The target is glutamine--fructose-6-phosphate aminotransferase [isomerizing] from Bacilli.

Target sequence: MQWLQQKPTQHIAVLAILASVAAELNGQSLDFDLVKELGIVANAMEALVDQKDEMEQIARDFFTVTRNAFFIGRGLDYYVCLEGSLKLKEISYIQAEGFAGGELKHGTIALIEEGTPVIALATQEHVNLSIRGNVKEVVARGANPCVISLKGLEDEGDRFVLPAVHPALAPLASVVPLQLIAYYAALHRGCDVDKPRNLAKSVTVE

Starting nanobody, numbered sequentially along the chain: QVQLVESGGGLVQVGGSLRLSCVVSGSIPSEYVMGWYRQAPGKRREMVADIYINGRIDYAGSVKGRFTISRDNAKKTSYLQMNNVKPEDTGVYYCRLNTGFTYWGQGTQVTVSS

Backbone model:
């Protein structure tokens, strides 16, 4: 998966996630060793890339027949959900939207049909019960839930468990599965992951 | 409600051929993926072949060139043609239907003998 790590779009996505983490930490002194924890996250990201077969199976299970998909998360997980939904939309042409868990309004929930995949990120302890409640809410509406949780916060039935990393840096780990799932979803649907059809070269001035 | 019934399993000699069928009954959406998985004793269930809505087909590397998946939409039936079978093809073969949810058949035994 070297292309995922070297493409300018992925570098921009990583920087955007880092900026989101930094914004959450703004005005607070760190209660952990940032350099040490970044090293742990780097190892976790590398290990997650090595689990590509599992990400391909998730794509087979959730993203082969759907026209819509939803990504839900609270706190830092919300920003990762925005990135994941955008990547899925860009390269697989699935109508994918990211939401904060508490923003499941009547209009949004009404778009959930039987079998609609909902990816939920559960990496933040202080909102874990809330995001789990949101998952139950969408399942009651017919959704097919795919919960991706952080080690230590997992429940029975979660589809995938991320390696233990500091929760403030969890976005750097959780974004990796979402990008891989989007990649395989696009491959399974016969899309060109390197030249998305709807992304014209708009930077080419006429 | 949604039920998948496999048939066509049995004993086949090395190098021989066998055709598996899977019939879907019940109410299903117009768009779905059908596939075949298999499980040898003591091993994990593995993907053998998937046929997608747009006609794209994926095969496991171990069966490429020997197995062919096809489908009959009018009959809601999937077929797996197994040619040039090998001892390692022995196992229980499961039909898989994906409609947004995954459904499995009960499985049909395939045994490859010398």
């Amino acid at each position: 998966m070297q292309w995922l790590q070297q493409k300018p779009t992925q570098h921009i996505a990583v920087l955007a996630i880092l900026a989101s983490v930094a914004a959450e930490l703004n005005g607070q002194s760190l209660d952990f060793d940032l350099v040490k924890e970044l090293g742990i996250v780097a190892n976790a990201m590398e290990a997650l890339v090595d689990q590509k077969d599992e990400m391909e199976q998730i794509a087979r299970d959730f993203f082969t027949v759907t026209r819509n998909a939803f990504f839900i998360g609270r706190g830092l997980d919300y920003y990762v959900c925005l990135e994941g939904s955008l990547k899925l939309k860009e390269i697989s042409y699935i109508q994918a939207e990211g939401f904060a868990g508490g923003e499941l309004k009547h209009g949004t929930i009404a778009l959930i049909e039987e079998g609609t995949p909902v990816i939920a990120l559960a990496t933040q302890e202080h909102v874990n019960l809330s995001i789990r409640g949101n998952v139950k809410e969408v399942v009651a509406r017919g959704a097919n839930p795919c919960v991706i949780s952080l080690k230590g916060l997992e429940d029975e039935g979660d589809r995938f468990v991320l390696p233990a990393v500091h929760p403030a840096l969890a976005p750097l780990a959780s974004v990796v599965p979402l990008q891989l799932i989007a990649y395989y979803a696009a491959l399974h649907r016969g899309c060109d992951v390197d030249k998305p059809r709807n992304l014209a070269k708009s930077v080419t001035v006429e | 409600q949604v039920q998948l019934v496999e048939s066509g399993g049995g004993l086949v000699q090395v190098g021989g051929s066998l055709r598996l069928s899977c019939v879907v009954s019940g109410s299903i959406p117009s768009e779905y993926v059908m596939g075949w998985y298999r499980q040898a004793p003591g091993k994990r269930r593995e993907m053998v072949a998937d046929i997608y809505i747009n006609g794209r087909i994926d095969y496991a590397g171990s069966v490429k060139g020997r197995f062919t998946i096809s489908r009959d939409n009018a009959k809601k039936t999937s077929y797996l043609q197994m040619n040039n079978v090998k001892p390692e093809d022995t196992g229980v073969y499961y039909c898989r239907l994906n409609t947004g949810f995954t459904y499995w058949g009960q499985g049909t035994q395939v045994t490859v003998s010398s």

Every structure and binding effect described here was computed, not measured.

The first mutant carried T99I in the binder's CDR3, and here's the deal: it was predicted to bind better than the starting design. Threonine had only grazed the target's V65, and isoleucine did the same, while the binder's D58 lost its salt bridge to the target's R60. A greasier side chain may suit a valine neighbor, but the contacts did not explain the gain. This mutant became the reference, the design on which later edits were made.

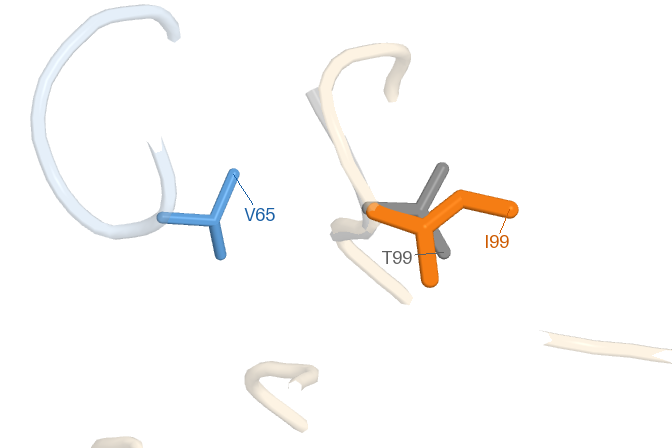
T99I beside the target's V65, with the old side chain in gray, the new one in orange and target residues in blue. These views use one predicted model apiece and draw its polar contacts as dashes; the text goes by what most predictions agree on, which may be fewer bonds.

After R96G, also in CDR3, the modelled interface was far less stable. Arginine had formed a salt bridge with the target's D61 and a hydrogen bond to the backbone of its R60. Glycine has no side chain to do either job, which probably explains why the mutant could not be placed on the target with confidence. R96 stayed.

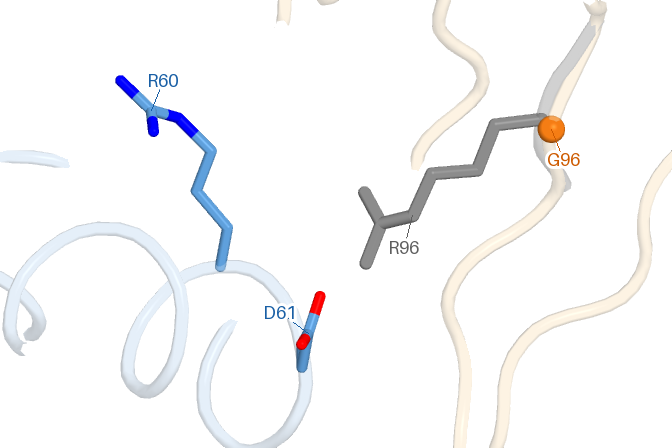
R96G laid onto the earlier design's pose, with the target's R60 and D61.

Benchmarked against the reference, the CDR2 mutant R56K ranked about equally for predicted binding. Arginine had hydrogen-bonded to the backbone of the target's L187 and rested against L187 and H188. Lysine kept the positive charge but only brushed those residues and G190, suggesting that the closer contacts were worth little. The edit was not kept.

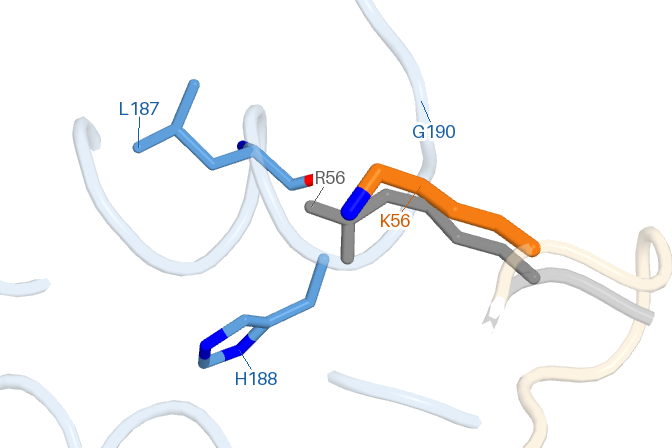
R56K near the target's L187, H188 and G190.

With T102V in CDR3, the mutant was predicted to bind more strongly than the reference. Both side chains made only slight contact with the target's D61. The difference appeared at the binder's N98, which gained a hydrogen bond to the target's T64 and packing against V65. Swapping a hydroxyl for a methyl may have settled the loop in a more useful position. The new reference carried T99I and T102V.

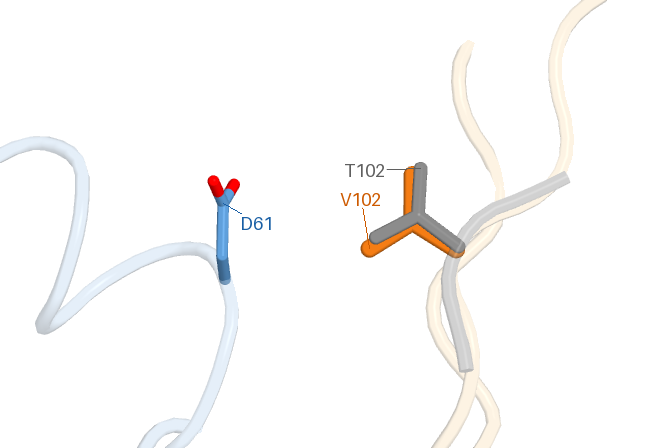
T102V next to the target's D61.

For G100S, in the same loop, the computed result was a large loss in binding. Glycine had made a backbone hydrogen bond to the target's N144. Serine preserved it and added packing against the target's G115, so the contacts alone did not account for the drop. The loop may need a backbone shape that glycine adopts more easily than other residues. The reference kept G100.

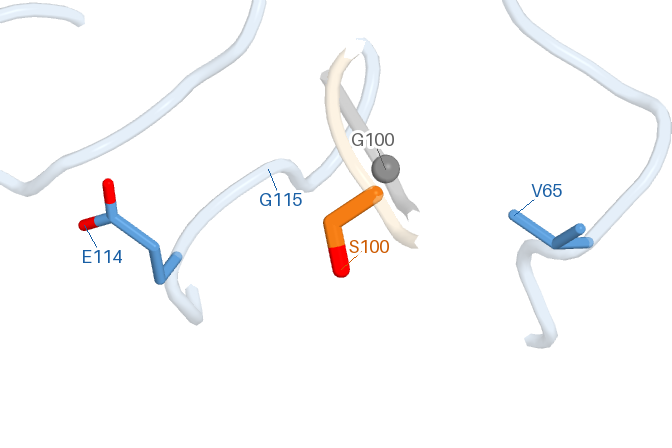
G100S among the target's V65, E114 and G115.

The story with G100V was that predicted binding got much worse. Valine leaned on the target's G115, but the backbone hydrogen bond to N144 disappeared, as did the bond from the binder's N98 to the backbone of the target's D61. A branched side chain restricts the backbone and may have pushed the loop out of place. The edit was dropped.

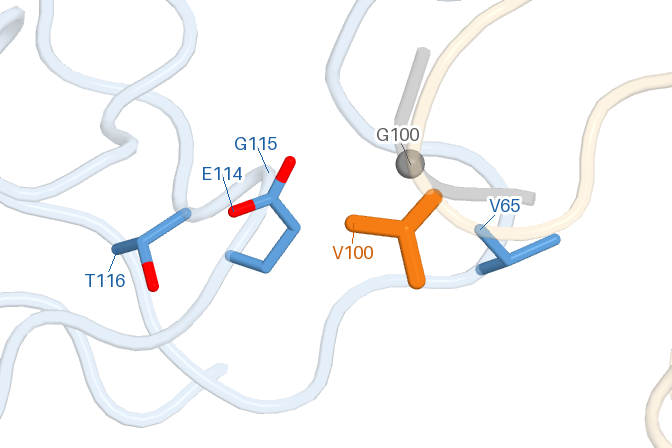
G100V with the target's V65, E114, G115 and T116.

R56K came up again, now on the reference containing V102, and left the modelled interface about as stable as before. Here arginine had bonded to the backbone of the target's L187 and packed against G190, whereas lysine only skimmed L187 and H188. Again, either long, positive side chain seemed to serve. The reference kept arginine.

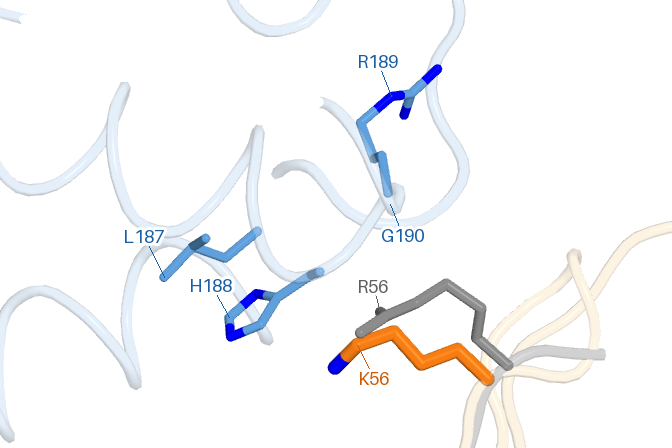
R56K alongside the target's L187, H188, R189 and G190.

Set against the reference, the CDR3 mutant N98W ranked far lower for predicted binding. Asparagine had hydrogen-bonded to the target's T64 and to the backbone of R60 and D61, while also packing against V65. With tryptophan, no reliable binding pose emerged. A small amide can both donate and accept hydrogen bonds in a tight space, and a bulky ring system probably could not fit or replace that network. N98 was retained.

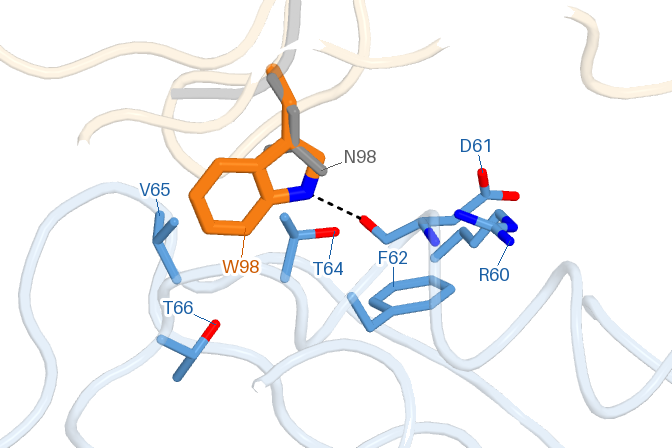
N98W with the target's R60, D61, F62, T64, V65 and T66.

The CDR1 mutant E31D was expected to bind less strongly than the reference. Glutamate had formed a salt bridge with the target's R67, but aspartate made only glancing contact with R67 and V65. The charge was the same and the side chain one carbon shorter, so the likely problem was reach. Glutamate stayed.

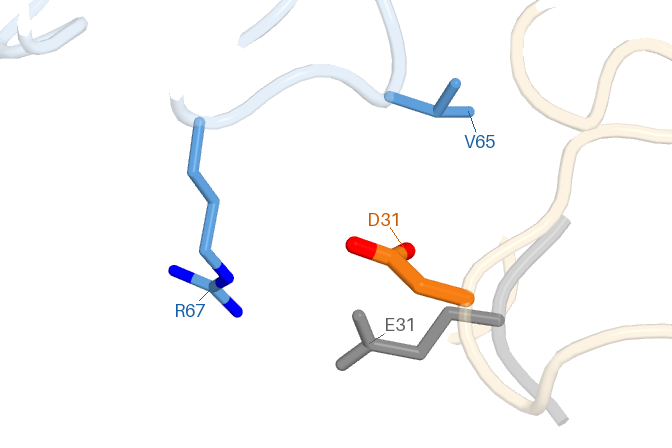
E31D near the target's V65 and R67.

Back in CDR3, V102A produced a large loss in computed binding. Valine had only just reached the target's D61, and alanine made no consistent contact at all. So small a change in contact hardly explained the result. Since valine had outranked threonine and now alanine, its branched, nonpolar shape may support the loop itself. V102 remained.

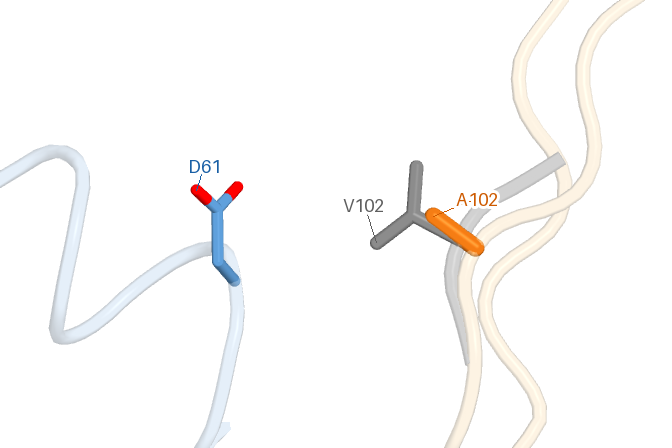
V102A and the target's D61.

As for N54S in CDR2, it was predicted to bind about the same as the reference. Asparagine lay at the fringe of the target's R189 in this model, and so did serine. One small polar residue could apparently stand in for another at such a loose contact. The edit was not carried forward.

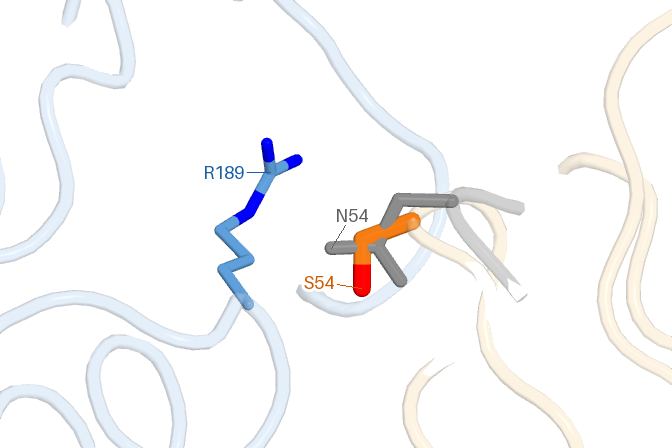
N54S beside the target's R189.

After R96Y in CDR3, the predicted interface was much less stable. The reference's arginine had paired with the target's D61 and bonded to the backbone of R60, whereas the tyrosine mutant had no convincing placement on the target. Neither glycine nor a large aromatic residue had replaced arginine, which suggests that its charge and hydrogen bonding mattered more than bulk. The edit was discarded.

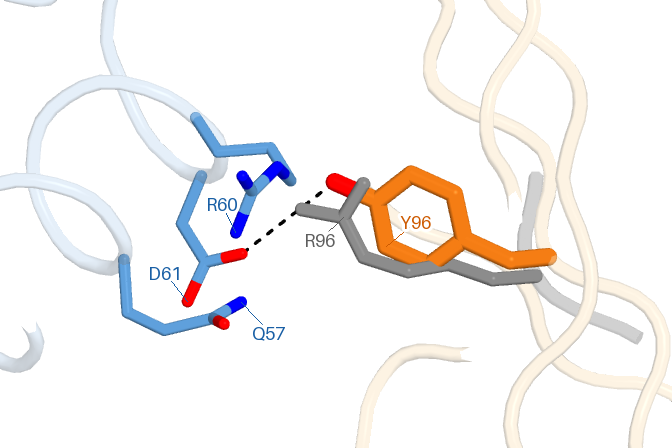
R96Y with the target's Q57, R60 and D61.

Compared with the reference, the CDR3 mutant G100Y ranked far lower for modelled binding. Tyrosine gave up glycine's backbone hydrogen bond to the target's N144 and only brushed E114, G115 and N144. The binder's V33 also lost its packing on the target's V65, and N98 lost its bond to the backbone of D61. CDR2 gained contacts, with Y52 bonding to the target's R60 and R56 resting on L187 and H188, but these evidently did not compensate. Small, branched and aromatic replacements had all fared badly, consistent with a need for glycine's flexibility or tiny size. G100 stayed.

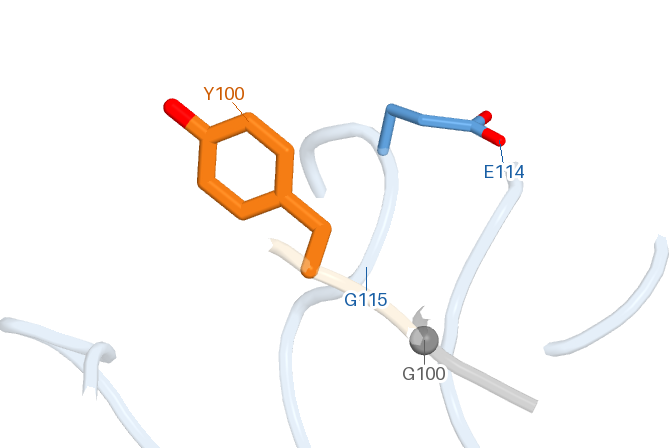
G100Y next to the target's E114 and G115.

The CDR2 mutant D50Y was predicted to bind far less strongly than the reference. Aspartate had formed a salt bridge with the target's R60, and with tyrosine the complex had no dependable pose. Losing the negative charge, crowding the site with a ring, or both could have been responsible. The reference kept D50.

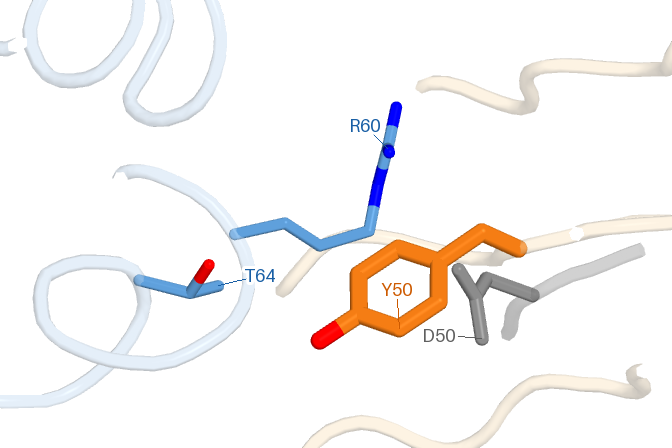
D50Y near the target's R60 and T64.

For F101N in CDR3, the prediction was a steep loss in binding. Phenylalanine had lain across the target's E114, G115 and N144, and asparagine traded that packing for a hydrogen bond to E114. The binder's Y52 gained a bond to the target's R60, but V33 came away from V65 and N98 lost its bond to the backbone of D61. A broad, nonpolar face seemed to suit this patch better than a small polar group. F101 was kept.

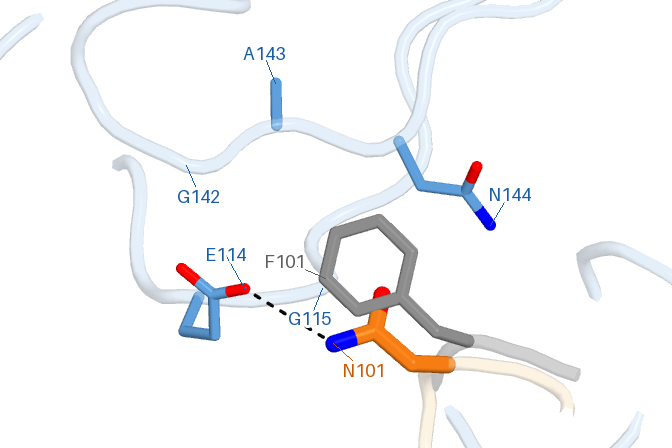
F101N among the target's E114, G115, G142, A143 and N144.

With Y52L in CDR2, the upshot was better predicted binding. Leucine packed against the target's T64 and H188, just as tyrosine had. Nearby, the binder's R56 gained packing on the target's H188, and D58 gained packing on R60. The smaller side chain may have filled the same site while letting its neighbors settle closer. This edit was carried forward.

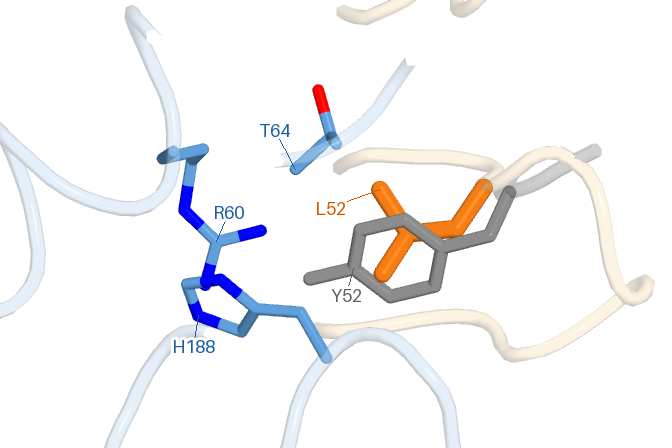
Y52L with the target's R60, T64 and H188.

The best design overall combined Y52L, T99I and T102V. It ranked far above the start for predicted binding, and its interface was modelled with confidence.

Final nanobody: QVQLVESGGGLVQVGGSLRLSCVVSGSIPSEYVMGWYRQAPGKRREMVADILINGRIDYAGSVKGRFTISRDNAKKTSYLQMNNVKPEDTGVYYCRLNIGFVYWGQGTQVTVSS

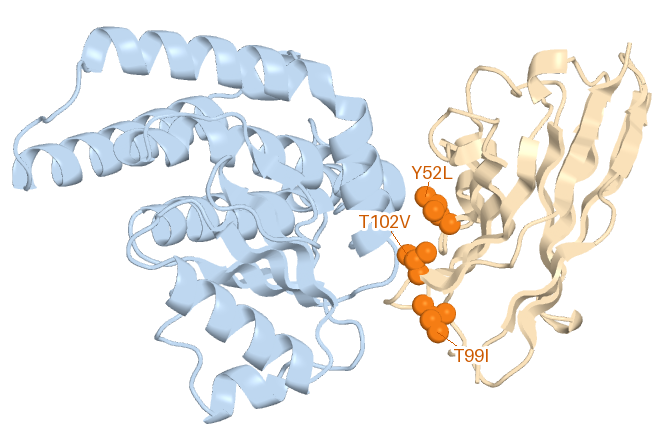
The whole final complex, with the target in pale blue, the binder in pale orange and the side chains that differ from the start as orange spheres.

For this target, the predictions favor a binder that meets its charges with opposite ones: arginine at 96 for the target's D61, aspartate at 50 for R60, and glutamate at 31, long enough to reach R67. In CDR3 they favor asparagine at 98 for hydrogen bonds to the target's T64 and nearby backbone, glycine at 100 against N144, and phenylalanine at 101 over the patch around E114 and G115. The final model also had the binder's Y37 bonded to the target's Q57 and D58 paired with R60, though neither position was edited.

Around those anchors, the predictions favor medium-sized nonpolar side chains on the binder: leucine at 52, isoleucine at 99 and valine at 102. Serine at 54 and lysine at 56 were tolerated without a gain. The predictions argue against bulky aromatics at 50, 96 or 98, any side chain at 100, and shrinking the residues at 31, 96, 101 or 102.